# Shaping a minibinder against a DUF985 protein

The target is a DUF985 domain-containing protein from Flammeovirga.

Target sequence: MKKNDIIEFLGMTPHPEGGYFYETYRSHKSIEVNADGVERNASTAIYYLMGKNEFSTFHKLKYTEIWHHYDGARVKIVEITPNGELIETIVGKNFLEGEVPQYVIKGGNWFAARALVENEDDFVLVGCTVAPGFEFEDFEIANIDVLVEEFPDHTEIIQSFKRS

Starting minibinder: SRRLRRFLRELRRRMARYPEVSPAQKKDFAGYFELFFKAEGLAKDSDDDDGDEELDARAEFFTEEFMEVFEELARGIRRRQAARQ

Structure prediction before any mutation:
């Protein structure tokens, strides 16, 4: 099944950041996330698809996001912790090569991702779950130049996720 | 910021031309627009005319790029509606 067939079959929509997504689940149950009475859906889930030359730029969520490999190629996730540690993870199903099929991105880490593909029709399909559920106020997109100033030891990798 | 409000209003006006896209999807696009607009440093005002002109030009380009993604969404919805039995 080719990239465009999957997009059509799953009813995916273009993501403003790049690639395609579709929200599959948003819990109607709410949980309280702090003492101020702020509530979130208990969890949210999406399909997310990236092809060649598409990437998720550096961003940060307040809460934990889990990536689940479903189909296609593998994806590289790059994280920078608050203390400046760089973590690189390959999400995929080739276990002998050290890939993991599911990966937990701790809330508060900056992270970015890209598909490791060669051809225009190649893709990676993942699920992304966020709990407590996704809201824009929990979400921050990096200014790449500011992020480089904060973590200058990681300049090259950070700049590789800068939109032209 | 005055620039953000101006371009967000323009974005909303253009999205209104696509009734096939739901209000919820339009709200999500506007949310992402605002986040990326701020991250690109476009939400600040400049004290001089040359700085404002440059930022306005960059904001205009940014808005056009965002609208290309939105229009792809709208086309996809139309294709699925036309194919549905």
């Amino acid at each position: 099944m080719k990239k465009n067939d999957i997009i059509e079959f799953l009813g995916m929509t273009p993501h403003p950041e790049g690639g395609y997504f579709y929200e599959t689940y948003r819990s109607h149950k709410s949980i309280e996330v702090n003492a101020d009475g702020v509530e979130r859906n208990a969890s949210t889930a999406i399909y997310y698809l990236m092809g060649k030359n598409e990437f998720s730029t550096f961003h940060k969520l307040k809460y934990t996001e889990i990536w689940h490999h479903y189909d296609g190629a593998r994806v590289k996730i790059v994280e920078i912790t608050p203390n400046g540690e760089l973590i690189e993870t390959i999400v995929g199903k080739n276990f002998l090569e050290g890939e993991v099929p599911q990966y937990v991105i701790k809330g508060g880490n900056w992270f970015a991702a890209r598909a490791l593909v060669e051809n225009e029709d190649d893709f990676v399909l993942v699920g992304c779950t966020v709990a407590p559920g996704f809201e824009f106020e929990d979400f921050e997109i990096a200014n790449i130049d500011v992020l480089v100033e904060e973590f200058p030891d990681h300049t090259e990798i950070i700049q590789s996720f800068k939109r032209s | 910021s005055r620039r953000l409000r101006r371009f967000l209003r323009e974005l909303r006006r253009r999205m209104a031309r696509y009734p096939e896209v739901s209000p919820a999807q339009k709200k999500d696009f506007a949310g992402y627009f605002e986040l990326f607009f701020k991250a690109e440093g476009l939400a600040k005002d400049s004290d001089d005319d040359d700085g404002d002109e440059e930022l306005d030009a960059r904001a205009e380009f940014f808005t056009e790029e965002f609208m290309e993604v939105f229009e792809e969404l709208a086309r996809g919805i139309r294709r699925r509606q036309a194919a549905r039995q």

All structures and binding effects described here are computed, and none is measured.

## The loop around Gly11 and Pro16 of the target

Arg80, on the binder's third helix, rests against the target's Gly11. Is R80Y tolerated without loss of affinity? No, affinity is predicted to fall, so the starting design remains the parent, meaning the best design so far. The variant has no reliable bound model, though a rigid aromatic ring may suit this loop less well than a flexible, charged chain.

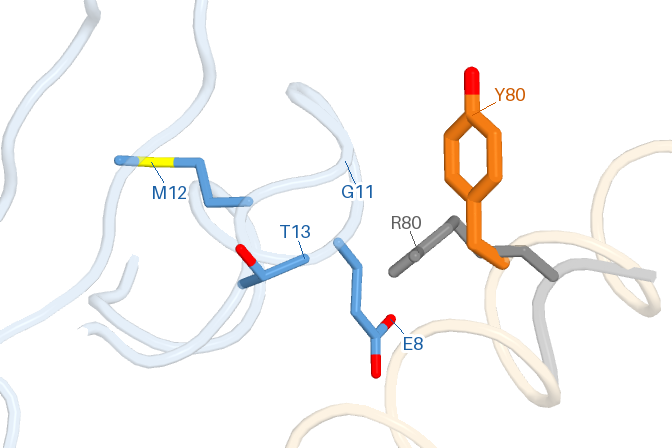
R80Y is shown with the old side chain in gray, the new one in orange, and target residues Glu8, Gly11, Met12 and Thr13 in blue. Here and below, any dashes link polar atoms that lie close in one sampled model; the text follows the consensus of the predictions, so the two can differ.

The binder's Glu40, on helix 2, grazes the target's Asn143, while its Phe66, on helix 3, leans on the target's Pro16. Would E40H/F66Y count as an affinity-maturing change? No, it erodes predicted affinity. The new contacts are uncertain, and this trial cannot separate the lost negative charge from the added hydroxyl.

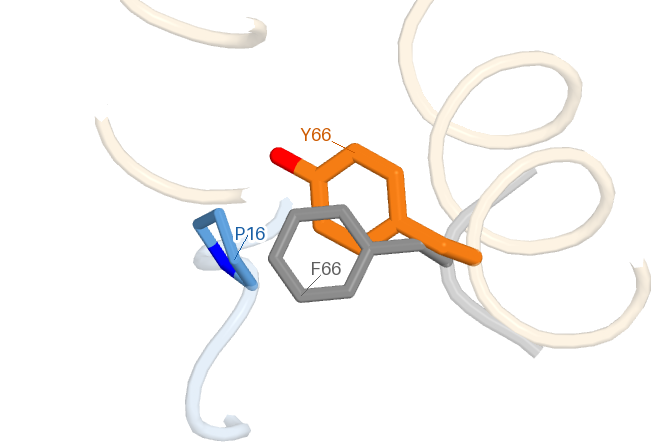
F66Y is overlaid on the parent's pose beside the target's Pro16.

## Helix 2 and the patch around the target's Ile141

The binder's Leu35 nestles against Phe136, Phe139 and Ile141 of the target. Is L35H an improvement over the parent? No, it is a predicted step backward. Histidine cannot be placed with confidence, but its polar ring is probably a poor partner for such oily side chains.

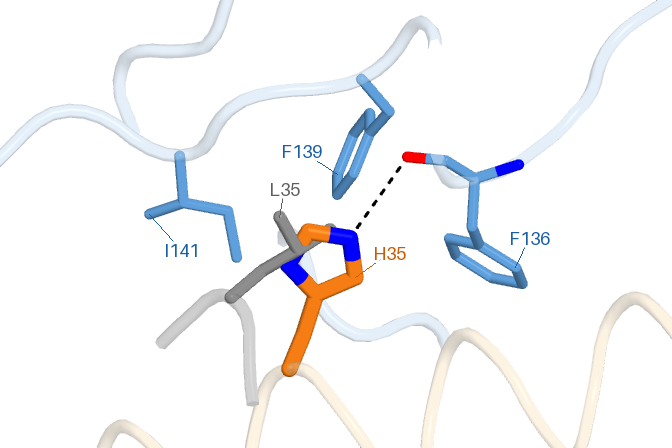
L35H appears with the target's Phe136, Phe139 and Ile141.

One helical turn along, the binder's Ala39 touches the target's Ile141 and hydrogen-bonds through its backbone to the target's Asn143. Could A39N weaken the interaction? Yes, it is expected to. No dependable pose emerges; plausibly, a larger, polar amide sits badly against isoleucine.

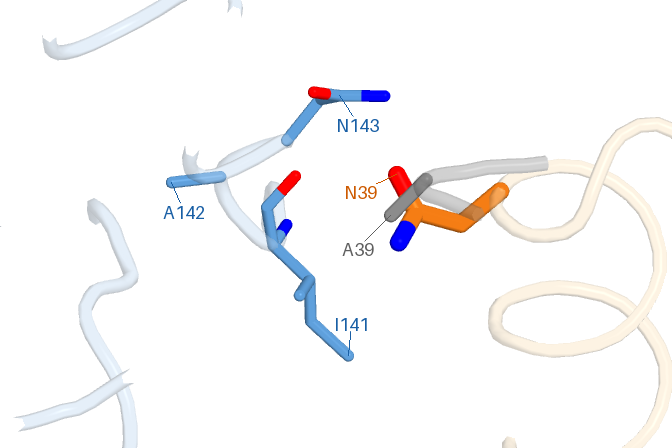
A39N appears with the target's Ile141, Ala142 and Asn143.

The next trial changes that same alanine together with the binder's Val69, which meets the target's Pro14 from helix 3. Is A39L/V69S worth synthesizing for tighter binding? No, it is predicted to bind worse. Without a trustworthy complex, either edit could be responsible: leucine may crowd its neighbours, or serine may give up a useful nonpolar contact.

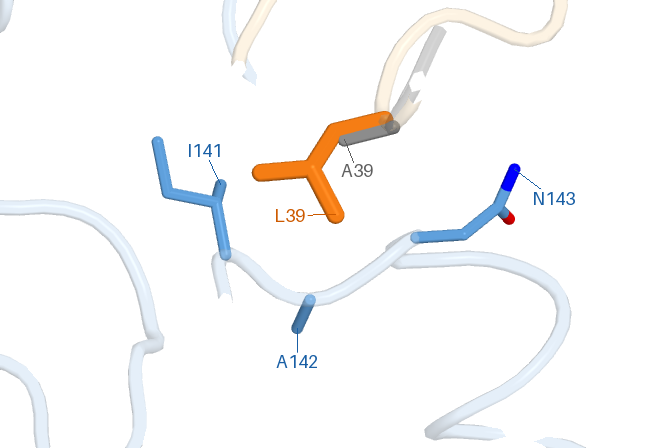
A39L is overlaid on the parent's pose near the target's Ile141, Ala142 and Asn143.

The parent therefore still holds Ala39 against the target's Ile141 and Asn143. Should A39W be avoided? Yes, computed binding drops. Where the tryptophan would settle is unclear, but a backbone hydrogen bond requires a close approach, which so large a ring could obstruct.

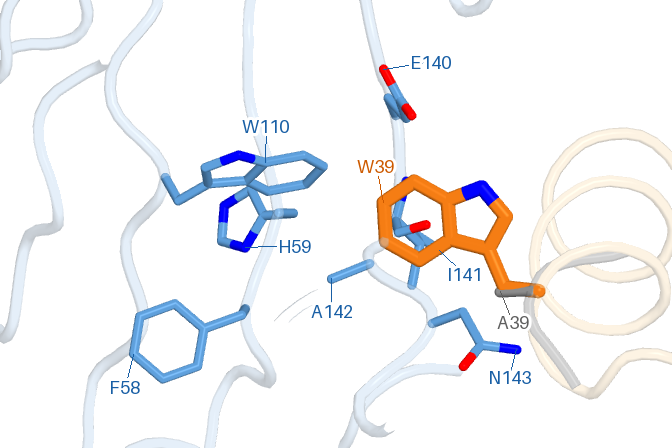
A39W is overlaid on the parent's pose among target residues including Phe58, Trp110, Ile141 and Asn143.

## Helices 2 and 3 across the target's strands

On helix 3, the binder's Leu73 lies against Thr13 and Pro14 in a target strand. Is L73A tolerated without loss of affinity? Yes, predicted affinity even improves, and this variant becomes the parent. Alanine still touches both residues. The binder's Arg80 gains a salt bridge to the target's Glu8 and a hydrogen bond to the backbone of its Met12, while the binder's Tyr32 loses contact with the target's Phe139. A shorter side chain may let helix 3 settle so that the arginine reaches these partners.

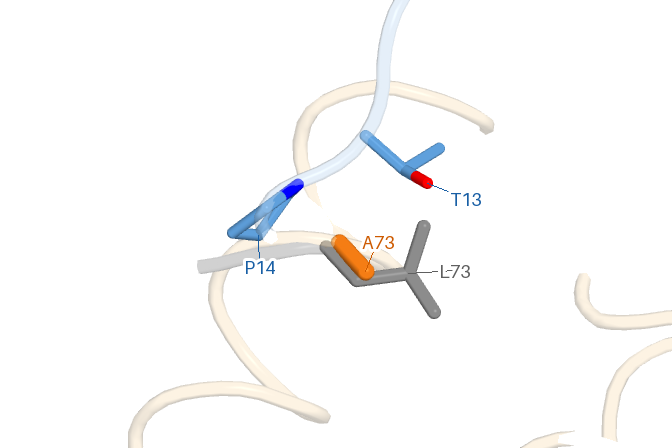
L73A appears with the target's Thr13 and Pro14.

In this parent, Leu35 still faces the target's Phe136, Phe139 and Ile141. Would L35F mature affinity? No, it erodes predicted affinity severely, and no convincing bound arrangement is found. Phenylalanine is nonpolar, so polarity alone cannot explain the trouble at this position. It and histidine both have flat, rigid rings, which suggests that leucine's shape matters.

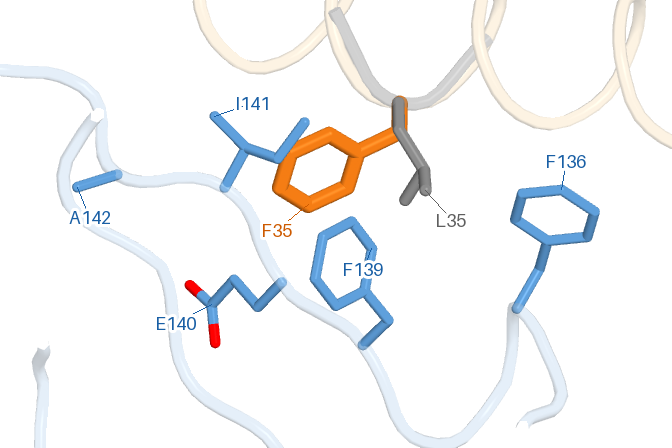
L35F is overlaid on the parent's pose by target residues including Phe136, Phe139 and Ile141.

The binder's Gly31, on helix 2, only brushes the target's Phe136, whereas its Arg80 now engages the target's Glu8, Gly11 and Met12. Does G31Y/R80Y improve on the parent? No, it is a large step backward in predicted binding. The geometry is unresolved, but tyrosine cannot form arginine's salt bridge. R80Y is already unfavorable alone in the starting design; the share due to G31Y is unknown.

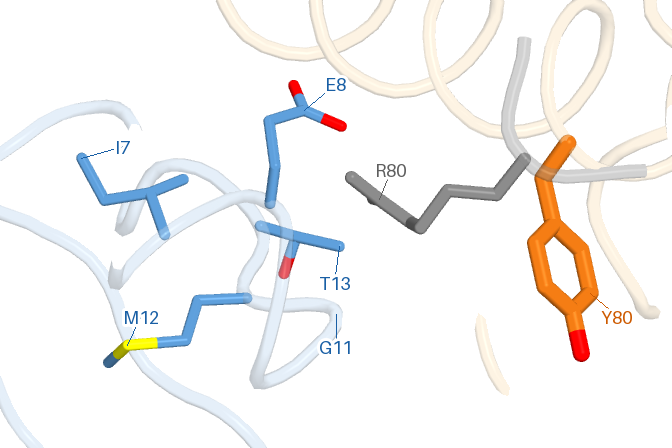
R80Y is overlaid on the parent's pose with the target's Ile7, Glu8, Gly11, Met12 and Thr13.

Consider again the binder's Phe66, whose ring lies on the target's Pro16. Could F66V weaken the interaction? Yes, it is expected to weaken it greatly. The model offers no firm placement for valine. Aromatic faces stack well on proline, and a short, beta-branched residue may both fall short of it and make the helix less stable.

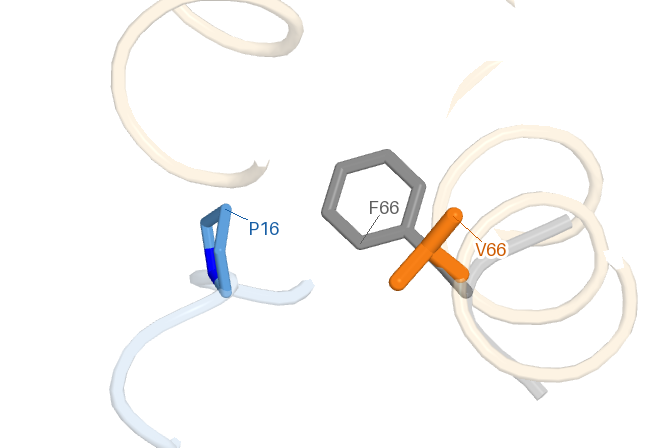
F66V appears with the target's Pro16.

Back on helix 2, the binder's Ala39 still adjoins the target's Ile141 and Asn143. Is A39T worth making if tighter binding is the goal? No, it is predicted to bind far worse, with no reliable pose to inspect. Threonine is only modestly larger than alanine. Since every replacement tried here adds bulk, limited room is the simplest inference.

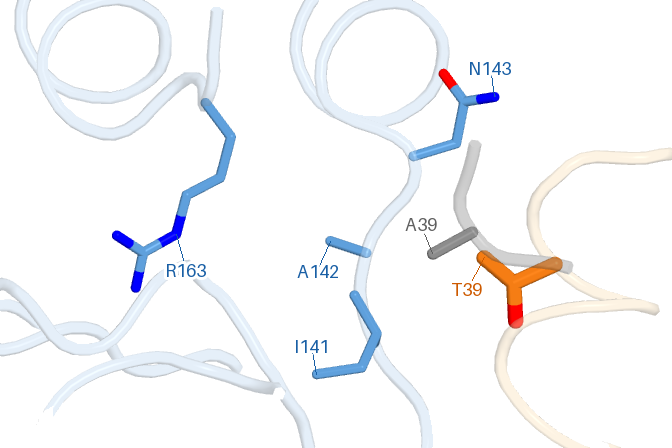
A39T appears with the target's Ile141, Ala142, Asn143 and Arg163.

## Around the target's Thr13, Pro16 and Phe21

The binder's Phe29, on helix 2, also presses on the target's Pro16. Should F29Y be avoided? No, it boosts predicted binding greatly and joins L73A in the parent. Tyr29 keeps the proline contact and adds hydrogen bonds to the target's Thr13 and the backbone of its Pro14. The binder's Tyr32 also regains the target's Phe139. The added hydroxyl probably finds polar partners within reach of an already well-placed ring.

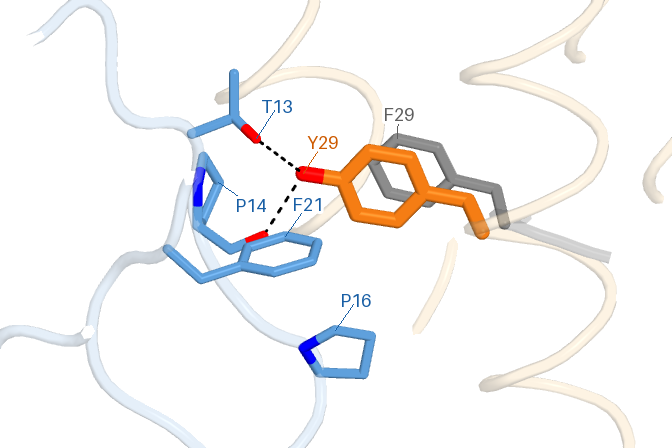
F29Y appears with the target's Thr13, Pro14, Pro16 and Phe21.

The binder's Tyr29 thus holds the target's Thr13, Pro14 and Pro16, while its Ala59, on helix 3, has no lasting contact with the target. Is Y29W/A59P tolerated without loss of affinity? No, the predicted loss is large, and the bound structure becomes uncertain. Tryptophan is bulkier and lacks the hydroxyl, and proline tends to break helices, so either or both could be at fault.

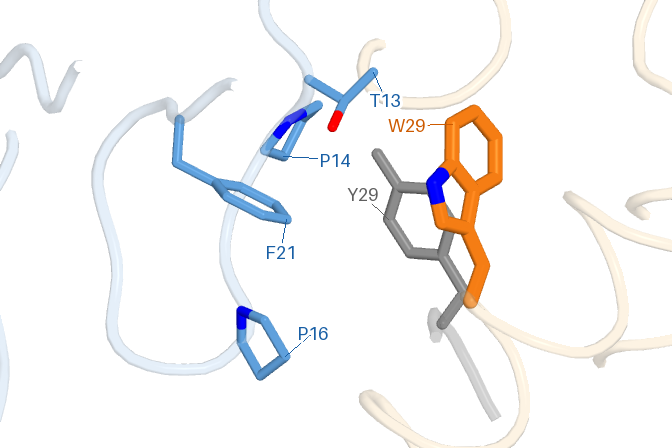
Y29W appears with the target's Thr13, Pro14, Pro16 and Phe21.

Next to that tyrosine, the binder's Asp28 makes only glancing contact with the target's Phe136. Would D28L be an affinity-maturing change? No, computed affinity stays about flat, and the parent keeps aspartate. Leucine does reach the target's Phe21 and Phe136, but the contacts do not explain why this extra packing brings no clear benefit.

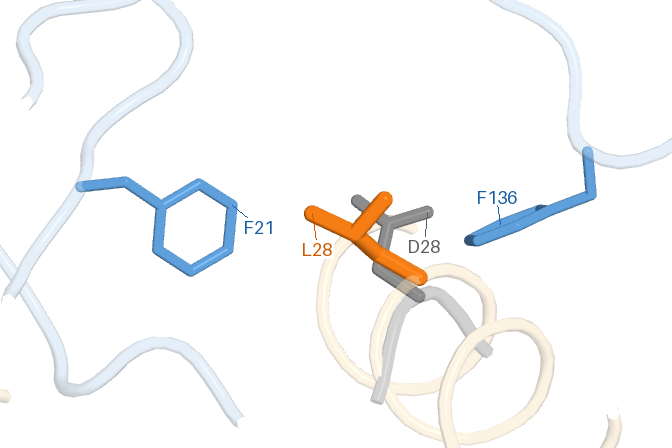
D28L appears with the target's Phe21 and Phe136.

## The target's stretch from Ile7 to Tyr20

On helix 2, the binder's Phe36 touches the target's Pro16, Glu17 and Ile141; on helix 3, its Gly76 has no consistent target partner. Is F36M/G76M an improvement over the parent? Yes, a predicted improvement, and both edits carry forward. Met36 keeps Pro16 and Glu17 but releases Ile141, while Met76 reaches the target's Pro14 and Tyr20.

Other contacts shift too. The binder's Tyr29 now meets the target's Phe21, and its Arg80 hydrogen-bonds to the target's Gly11 backbone. Meanwhile, binder Glu72 loses its hydrogen bond to target Tyr20, binder Ala73 leaves target Pro14, and binder Asp28 comes near the similarly charged target Glu23. Methionine may fill space that glycine leaves empty and steady the helix, but neither edit is tested alone, so the credit belongs to the pair.

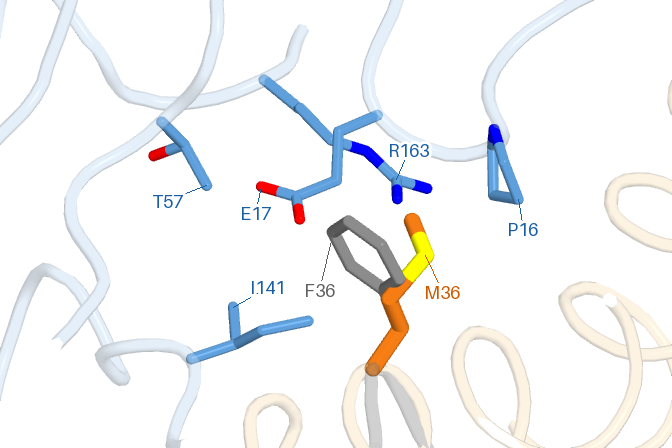
F36M appears with the target's Pro16, Glu17, Thr57, Ile141 and Arg163.

The binder's Tyr29 now contacts the target's Thr13, Pro14, Pro16 and Phe21. Its Arg80 pairs with the target's Glu8 and hydrogen-bonds to the target's backbone at Ile7, Gly11 and Met12. Could Y29S/R80I weaken the interaction? Yes, it is predicted to weaken it sharply. Ser29 keeps no stable contact, and Ile80 merely skims Gly11. The binder's Phe33 also leaves Pro16, although its Tyr32, Phe66 and Ala73 gain interactions with the target's His15, Pro16 and Pro14, respectively. These apparently cannot replace the lost ring and polar network, though each edit's share is unknown.

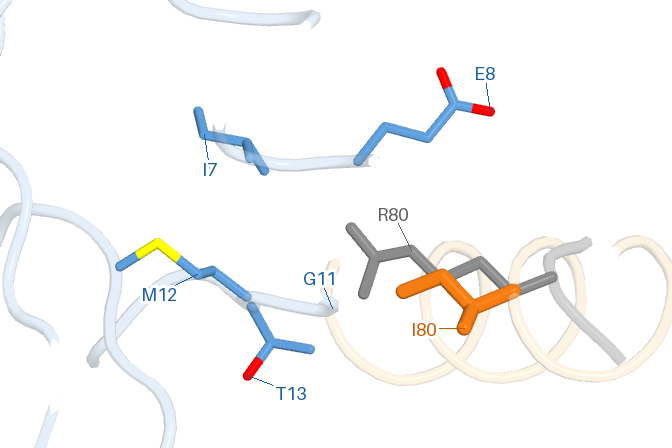
R80I appears with the target's Ile7, Glu8, Gly11, Met12 and Thr13.

## The whole interface

The best design overall carries F29Y/F36M/L73A/G76M. It is predicted to bind far better than the start, with a confidently modelled interface.

Final sequence: SRRLRRFLRELRRRMARYPEVSPAQKKDYAGYFELMFKAEGLAKDSDDDDGDEELDARAEFFTEEFMEVFEEAARMIRRRQAARQ

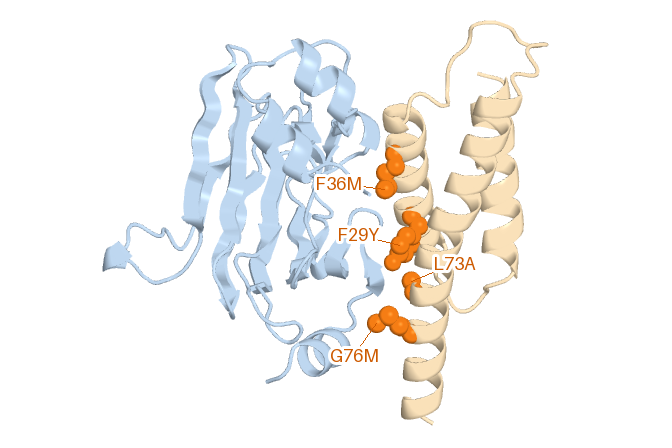
The final complex shows the target in pale blue and the binder in pale orange, with side chains that differ from the start as orange spheres.

What, then, does this target want from a binder? On helix 2, the predictions favor tyrosine at position 29, with a ring for the target's Pro16 and a hydroxyl for its Thr13 and Pro14 backbone. They favor leucine at 35 against the target's Phe136, Phe139 and Ile141, and a small alanine at 39, where the backbone approaches the target's Asn143. The binder's aromatic Tyr32 bridges the proline loop and the nonpolar patch, although no trial varies it.

On helix 3, they favor alanine over leucine at 73, methionine at 76 when paired with methionine at 36, and arginine at 80 for the target's Glu8 and nearby backbone. Phenylalanine is preferred to valine at 66, even though its proline contact does not persist in the final model.

The predictions argue against rings at 35, added bulk at 39, and variants that give up Tyr29 or Arg80. Proline within helix 3 is also suspect, and extra nonpolar contact at 28 offers no clear predicted gain.